Researcher: The target is a heavy-metal-associated domain-containing protein from Bizionia myxarmorum: MRLTNSLNFNHYIMIDTYTISGMTCSGCKKSVEEALLKLEAIDAVNINLETAEAKITMNKKVEMAILQDALSGSYTISKKEKSHIFKRFKI

The starting antibody Fv, numbered sequentially along each chain (H: heavy, L: light; target residues take no prefix): VH: EVKLVESGGGLVQPGGSLSLSCAASGFTFGDYTMTWVRQPPGKALEWLALIRRKKKRGTTEYSASVKGRFTISRDNSQSILYLQMNALRAEDSATYYCTRLDNGIDALDYWGQGTTLTVSS VL: DIQMTQSPASLSVSVGETVTITCRATKNVYKMLAWYQQKQGRSPQLLVYAADNLADGVPSRFSGSGSGTQFSLRINSLQSEDFGNYYCQHVYGPPYTFGGGTKLEIK

Modelled complex:
């Protein structure tokens, strides 16, 4: 959901945690990071291989289907229900 | 007012090189992904390359038609976008546009007037 | 890479008519589709973003529709200033390919 008009969202940050299965090596981590970062709305991806968790920083909401489509068929992404972090500071 | 002004076009022989620049004003340049698009005379628009905004560390993407021959770059302190073009071919003859990607709307919202490159033997 | 097929390539129509231009993507681009207008001798200008949102200053006789792989631009009650070239473009992920264009001419 957009929280502002249709203007530039560069000062708005959404951070959500996801589970990405299928990442079995450090090369897989890099491949997943690169694929997600091709999406213009994604500012950063931080992956913990041991927990299979990805913390994704977005400048606007990105639907789960779009995240899944950006990944190769070997990887499955699902939203972790533990936390939803909104940063509401506007500059 | 957002303004984009391209320069550096001209006449070049095949195999030659040329550098284009685009002066940006009226917005915080480093906050935007910038794009080069070209249009051969009487032909369709062709997306060429992007260089990402500062927060995404200025990573680049290229179309297959120019990858390895063209290099996009930016100077955020001077608000200038560049396109270095090497190994030029006749099919590179076109008007080259500088344009801004607005990631809030996912579109190229501002375009320069274009600069024309002619590659002729 | 995602290819965009735009049709028709050209149209010859009269002022006051309604036209529809279509754009097909080879892969689901969701609503990440823009339309641009280019008048003779001028730079392209954004008309529609996110498939169905009009850019600022665009007359309401223009409308965009579609999602996924099928998109349309409709121009109702065509005006003399509407003649020129129209392009679709996806912005799903690079390369951000354009359609082949539609030339709209006065009959």
């Amino acid at each position: 959901m957009r929280l502002t008009n249709s203007l530039n969202f560069n000062h708005y940050i959404m951070i959500d945690t996801y589970t990405i299965s299928g990442m079995t090596c450090s090369g897989c981590k890099k491949s997943v990071e690169e694929a997600l970062l091709k999406l213009e709305a994604i500012d950063a991806v931080n992956i913990n291989l041991e927990t299979a968790e990805a913390k994704i920083t977005m400048n606007k909401k990105v639907e789960m289907a779009i995240l899944q489509d950006a990944l190769s068929g070997s990887y499955t992404i699902s939203k972790k229900e533990k936390s939803h972090i909104f940063k509401r500071f506007k500059i | 007012e957002v303004k984009l002004v391209e320069s550096g076009g001209g006449l070049v022989q095949p195999g030659g090189s040329l550098s284009l620049s685009c002066a940006a004003s009226g917005f915080t340049f480093g906050d935007y992904t910038m794009t080069w698009v070209r249009q051969p005379p009487g032909k369709a628009l062709e997306w060429l390359a992007l260089i990402r905004r500062k927060k995404k560390r200025g990573t680049t993407e290229y179309s297959a038609s120019v990858k390895g021959r063209f290099t996009i770059s930016r100077d955020n302190s001077q608000s200038i976008l560049y396109l270095q073009m090497n190994a030029l071919r006749a099919e590179d003859s076109a008007t080259y546009y500088c344009t801004r990607l607005d990631n809030g709307i996912d579109a190229l919202d501002y375009w320069g007037q274009g600069t024309t490159l002619t590659v002729s033997s | 890479d995602i290819q965009m097929t735009q049709s028709p390539a050209s149209l010859s129509v009269s002022v006051g008519e309604t036209v529809t231009i279509t754009c097909r993507a080879t892969k689901n681009v969701y609503k990440m589709l823009a339309w641009y207008q280019q008048k003779q001798g001028r730079s392209p200008q954004l008309l529609v973003y996110a498939a169905d949102n009009l850019a600022d200053g665009v007359p309401s006789r223009f409308s965009g529709s579609g999602s996924g792989t099928q998109f349309s631009l409709r121009i109702n009650s065509l005006q003399s200033e509407d003649f020129g070239n129209y392009y679709c473009q996806h912005v799903y992920g690079p390369p951000y390919t354009f359609g082949g264009g539609t030339k709209l001419e006065i009959k």

Modeller: Every structure and effect here is predicted, and none rests on binding measurements.

Researcher: Does H:R52K undermine what the incumbent, our starting design, does well?

Modeller: Yes, severely, in the prediction. This CDR-H2 arginine only grazes L37, K38 and E40, yet lysine leaves no reliable binding pose despite keeping the charge. Such light contacts don't explain the loss.

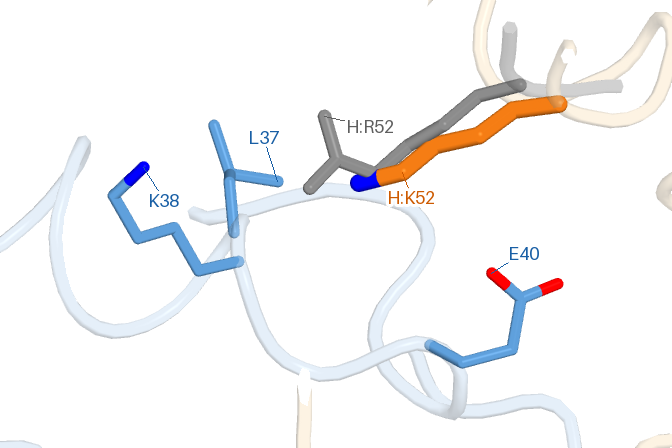
H:R52K beside L37, K38 and E40, with the old side chain gray, the new one orange and target residues blue. Only one of the repeated predictions is pictured each time, with dashes for its possible hydrogen bonds; some don't hold up in repeat predictions, and the text doesn't count them.

Researcher: Is the H:T33Y mutant a stronger binder than the incumbent?

Modeller: No, it is predicted to be far weaker. The CDR-H1 threonine sits against E40 and hydrogen-bonds to it. With tyrosine the complex cannot be placed confidently, perhaps because the ring needs too much room.

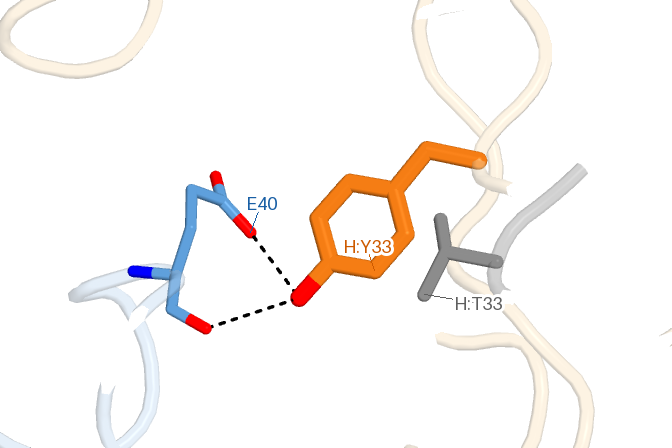
H:T33Y near E40.

Researcher: Tell me whether H:D31F with H:T33V gains or loses affinity.

Modeller: It loses predicted affinity. In CDR-H1, the backbone hydrogen bond from position 31 to N10 disappears, and valine, lacking threonine's hydroxyl, cannot bond to E40. H:R53 and H:L101 also lose contacts with E40, though H:K55 gains a salt bridge to D43. Neither replacement can be blamed alone.

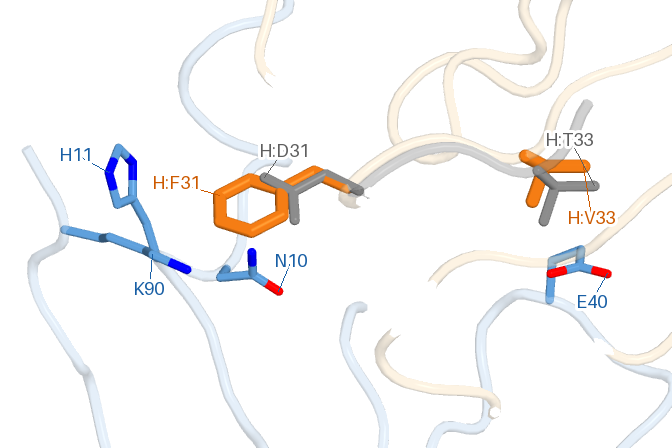
H:D31F and H:T33V with N10, H11, E40 and K90.

Researcher: Does H:T33F undermine the incumbent?

Modeller: Yes, its computed binding is far poorer, with no dependable pose. Phenylalanine adds bulk and removes the hydroxyl that bonds to E40. Taken with tyrosine and valine, this suggests the position needs both compactness and polarity.

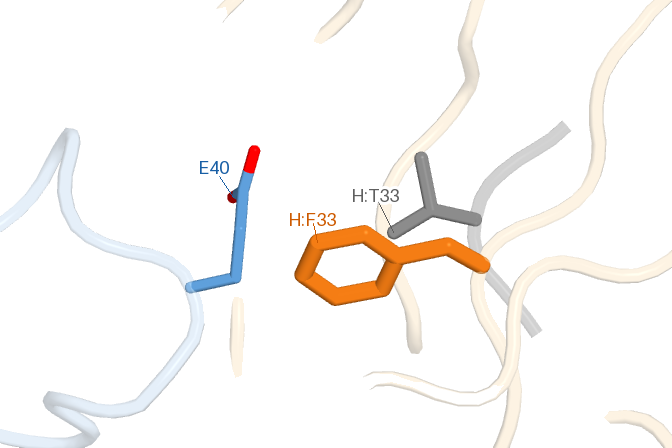
H:T33F near E40.

Researcher: Is H:T33R with H:N103Y stronger?

Modeller: No, far weaker as modelled. Both original residues lie against E40, and H:N103, in CDR-H3, also hydrogen-bonds to N10 and, through its backbone, to K60. The mutant has no credible pose. Arginine complements E40 in charge, but either larger side chain may crowd the site.

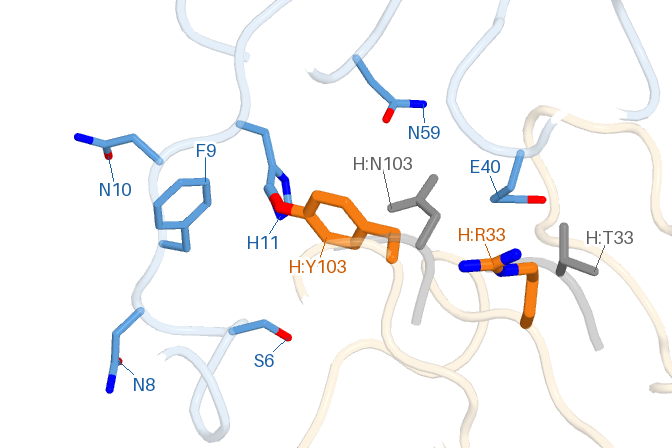
H:T33R and H:N103Y with nearby residues including N10, E40 and N59.

Researcher: Does H:L101I with L:Y30N gain or lose affinity?

Modeller: It loses much of its expected affinity. In CDR-H3, isoleucine only brushes E40, where leucine fits closely. In CDR-L1, tyrosine covers A65, I66 and D69 and hydrogen-bonds to D69 and the A65 backbone, while asparagine keeps only the I66 contact. L:Y92 gains a bond to D69, but the reduced packing at either site could outweigh it.

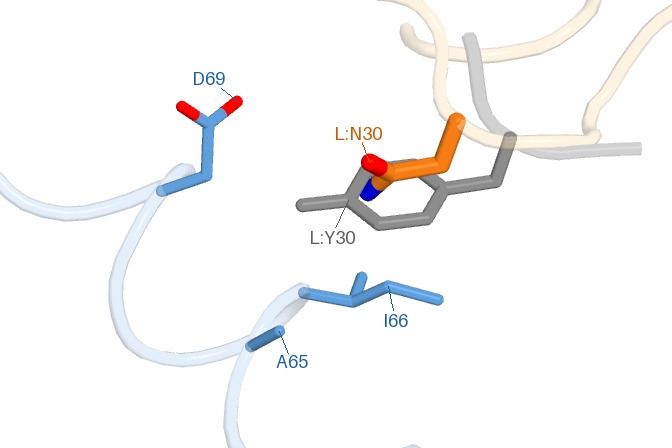
L:Y30N beside A65, I66 and D69.

Researcher: Does H:R53E undermine the incumbent?

Modeller: Yes, predicted binding falls. This CDR-H2 arginine forms salt bridges with E40 and D43 and bonds to the E40 backbone. Glutamate puts negative charge beside E40, and repulsion probably drives the accompanying shift in pose. H:K55 and H:K56 pick up salt bridges, but H:T33 loses its bond to E40, and H:K56 its bonds to L37 and L39.

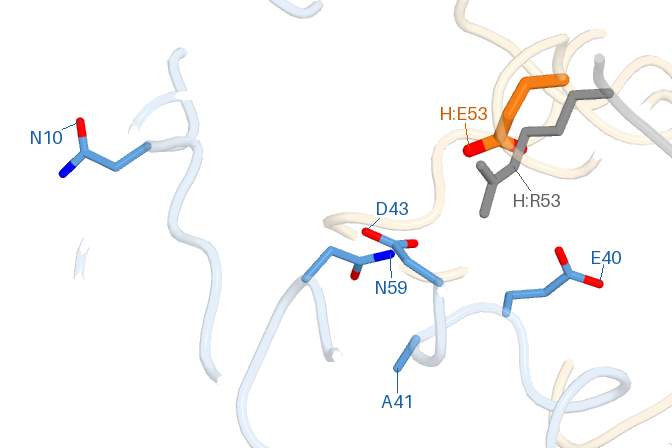
H:R53E with nearby residues including E40 and D43.

Researcher: Is H:G104L stronger?

Modeller: No, it is computed to be about equivalent. The CDR-H3 glycine skims F9 and K60, whereas leucine rests against N10 and makes a backbone hydrogen bond to K60. The added contacts bring no clear benefit, so glycine stays.

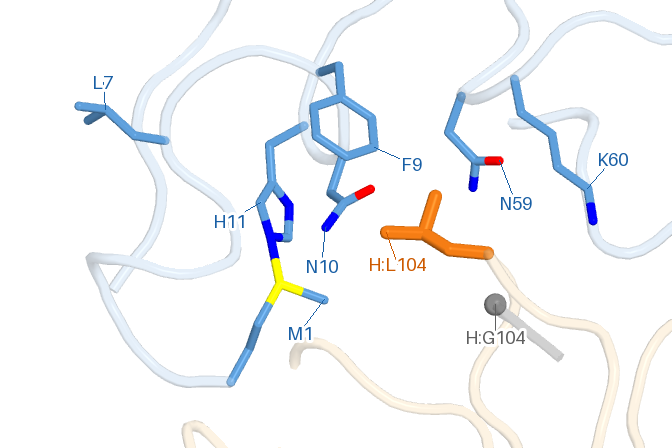
H:G104L with nearby residues including F9, N10 and K60.

Researcher: Tell me whether H:K55H with H:D106Q gains or loses affinity.

Modeller: It loses heavily in the prediction. Histidine in CDR-H2 drops the lysine's bond to the N10 backbone, and neutral glutamine in CDR-H3 drops the aspartate's salt bridge to K60. The pose moves, costing H:K56 its packing against I42 and H:N103 its bond to K60. Either replacement could be responsible.

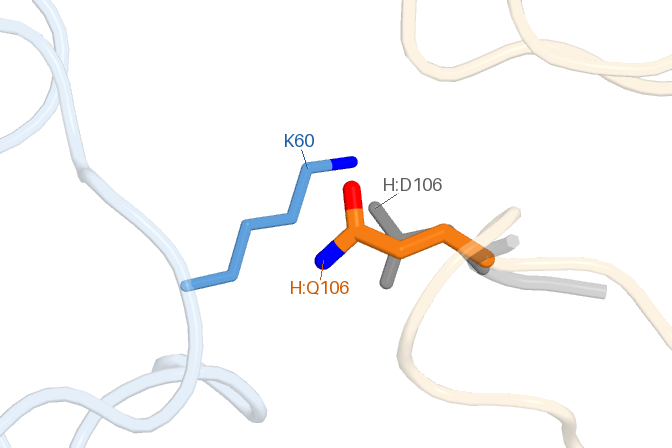
H:D106Q near K60.

Researcher: Does L:Y30K undermine the incumbent?

Modeller: Yes, drastically, with no trustworthy pose predicted. Lysine could in principle pair with D69, but a flexible, charged chain probably substitutes poorly for a broad ring over A65 and I66.

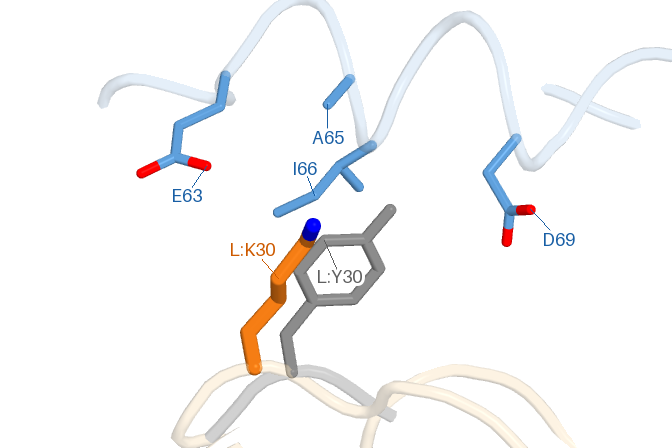
L:Y30K with E63, A65, I66 and D69.

Researcher: Is H:R52E with L:Y92K stronger?

Modeller: No, weaker as modelled. In CDR-L3, lysine turns the tyrosine's faint contacts into a salt bridge with D69. However, the glutamate brings like charge close to E40, the pose shifts, and L:Y30 loses its bond to D69. Repulsion is plausible, though this pair doesn't isolate it.

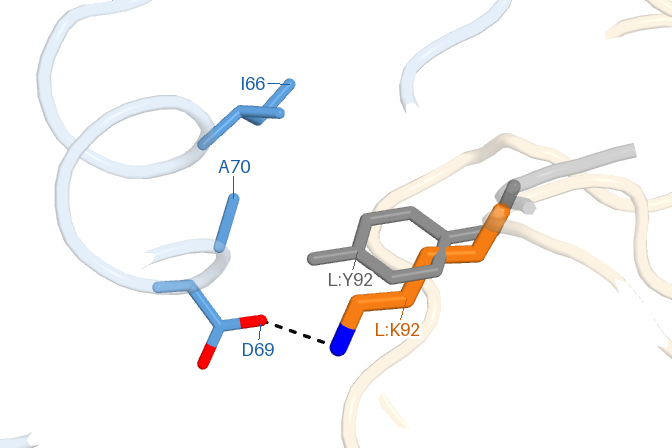
L:Y92K with I66, D69 and A70.

Researcher: Does H:N103S gain or lose affinity?

Modeller: It gains predicted affinity and becomes the incumbent. Serine keeps the E40 contact and the backbone bond to K60, while exchanging the hydrogen bond to N10 for one to N59. The shorter polar side chain may fit this spot more comfortably.

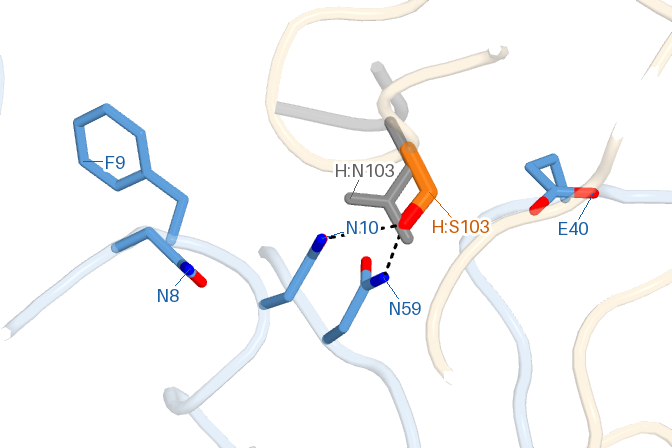
H:N103S with nearby residues including N10, E40 and N59.

Researcher: Does H:Y32T with L:Y92K undermine the new incumbent?

Modeller: No, it keeps pace in the prediction, and isn't adopted. Neither residue at H:32, in CDR-H1, touches the target steadily. The lysine again pairs with D69 while L:Y30 loses its bond there, possibly an even trade, and H:G104 gains a backbone bond to K60. This points toward H:R52E as the trouble in the earlier pairing, although the backgrounds differ.

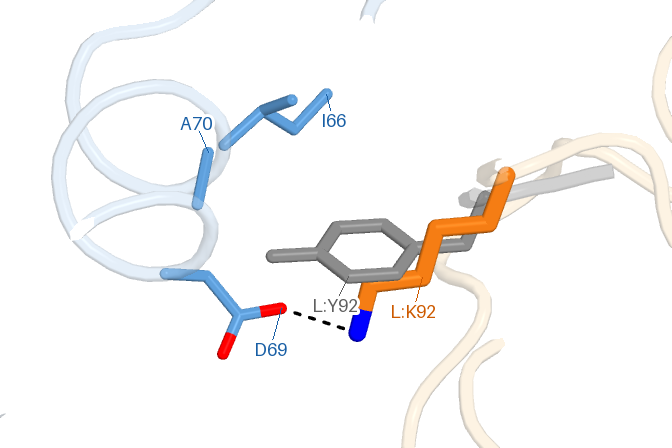
L:Y92K beside I66, D69 and A70.

Researcher: Is L:G93L stronger?

Modeller: Yes, it is predicted to be stronger and is carried forward. The CDR-L3 glycine has no lasting contact, while leucine nestles against K38 and L39, probably burying their nonpolar carbons. L:Y92 now lies against L39 and bonds to D69 in place of L:Y30, and H:G104 gains a backbone bond to K60.

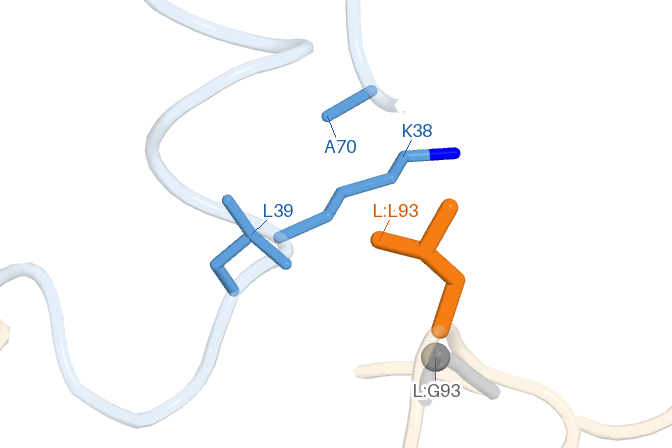
L:G93L with K38, L39 and A70.

Researcher: Tell me whether L:K27R with L:Y30F gains or loses affinity.

Modeller: It gains computed affinity, so both CDR-L1 replacements join the incumbent. Arginine makes a salt bridge with D69, where lysine has no steady contact. Phenylalanine gives up the bond to the A65 backbone but still covers A65, I66 and D69, suggesting the ring matters more than the hydroxyl. L:Y92 adds packing against D69 and a bond to the A70 backbone. The credit can't be divided between the two.

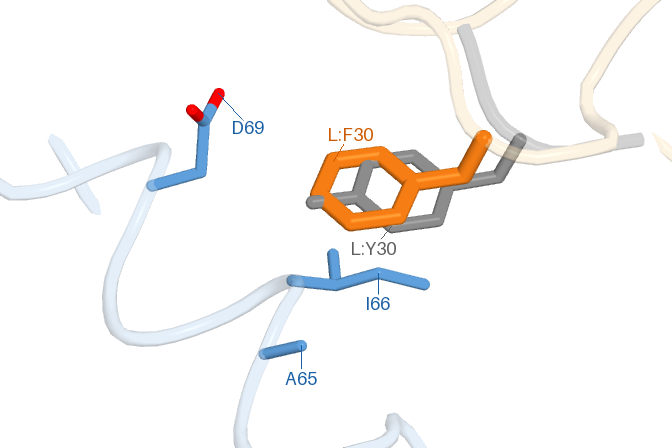
L:Y30F beside A65, I66 and D69.

Researcher: Does H:K56E with L:L93I undermine that incumbent?

Modeller: Yes, modelled binding is far worse. The CDR-H2 lysine donates hydrogen bonds to the backbone of L37, L39 and I42. Glutamate cannot, and it sits against the like-charged D43. Isoleucine keeps K38 but swaps L39 for A70, and H:G104 loses its bond to K60. The charge reversal is the likelier cause, but isn't tested alone.

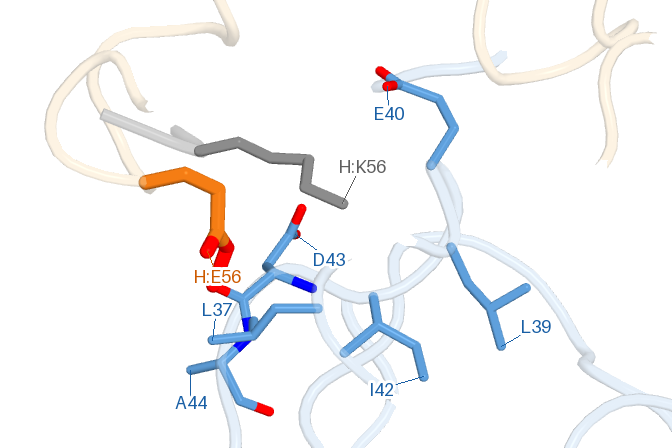
H:K56E with nearby residues including L37, L39, I42 and D43.

Researcher: Is L:F30M stronger?

Modeller: No, it is expected to be weaker. Methionine retains A65 and I66 but loses D69. The L:Y92 bond to A70 also goes, as does a salt bridge between framework residue H:E61 and K38. As with asparagine and lysine, the missing ring may be the problem.

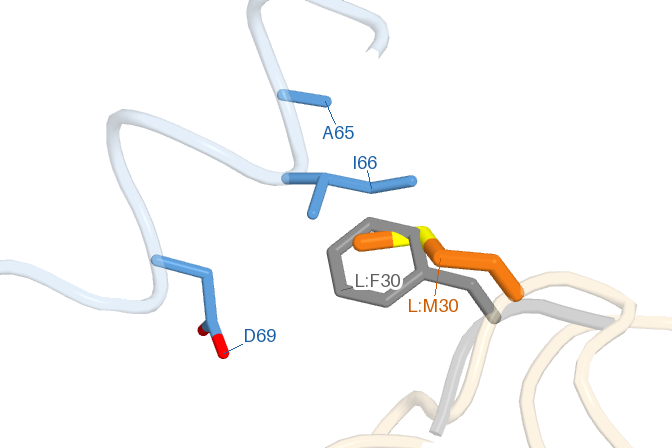
L:F30M beside A65, I66 and D69.

Researcher: Does H:D31T gain or lose affinity?

Modeller: Neither; predicted affinity is essentially unchanged, and aspartate stays. Threonine loses the close contact and backbone bond with N10, while H:K55 settles against D43. That may compensate, or the N10 contact may contribute little.

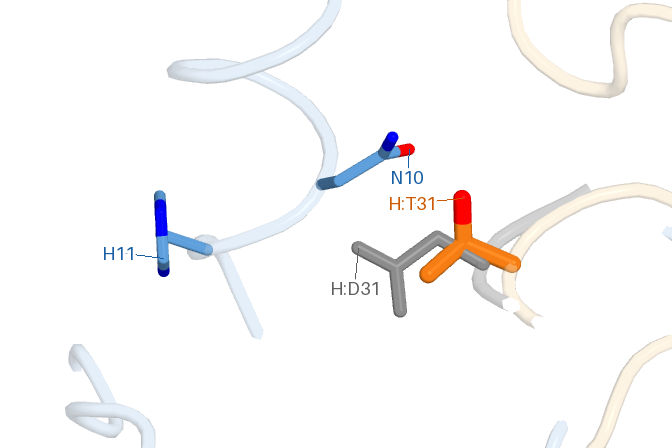
H:D31T near N10 and H11.

Researcher: Which design is best overall?

Modeller: The one carrying H:N103S, L:G93L, L:K27R and L:Y30F, predicted to bind far better than the start, with a confidently modelled interface: VH: EVKLVESGGGLVQPGGSLSLSCAASGFTFGDYTMTWVRQPPGKALEWLALIRRKKKRGTTEYSASVKGRFTISRDNSQSILYLQMNALRAEDSATYYCTRLDSGIDALDYWGQGTTLTVSS VL: DIQMTQSPASLSVSVGETVTITCRATRNVFKMLAWYQQKQGRSPQLLVYAADNLADGVPSRFSGSGSGTQFSLRINSLQSEDFGNYYCQHVYLPPYTFGGGTKLEIK

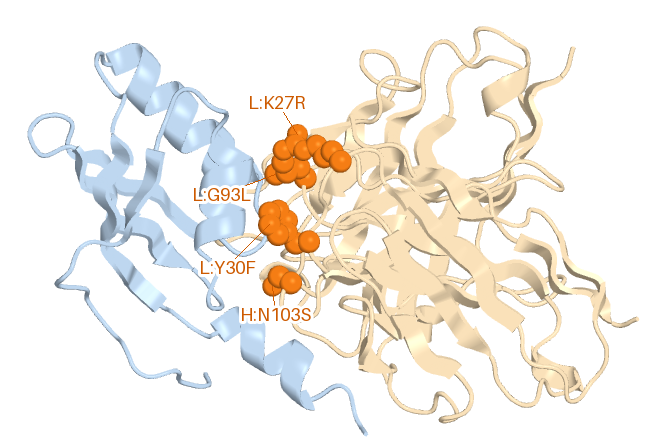
The final complex, with the target pale blue, the binder pale orange and side chains that differ from the start as orange spheres.

Researcher: What does this target want from a binder?

Modeller: Around E40 and D43, the predictions favor positive charge at H:R53, with H:K56 bonding to the nearby backbone. They favor small hydroxyl side chains at H:T33 and H:S103, and keeping H:R52 despite its faint contacts. H:L101 against E40, H:K55 at N10 and H:D106 opposite K60 also look worth keeping, though each is changed only in a pair.

On the light chain, they favor an aromatic ring at L:30 over A65, I66 and D69, and leucine at L:93 against K38 and L39. The best design also engages D69 through L:R27 and L:Y92. They argue against acidic replacements in CDR-H2, bulk at H:33 and removing the ring at L:30, and an extra contact alone is no assurance of better predicted binding.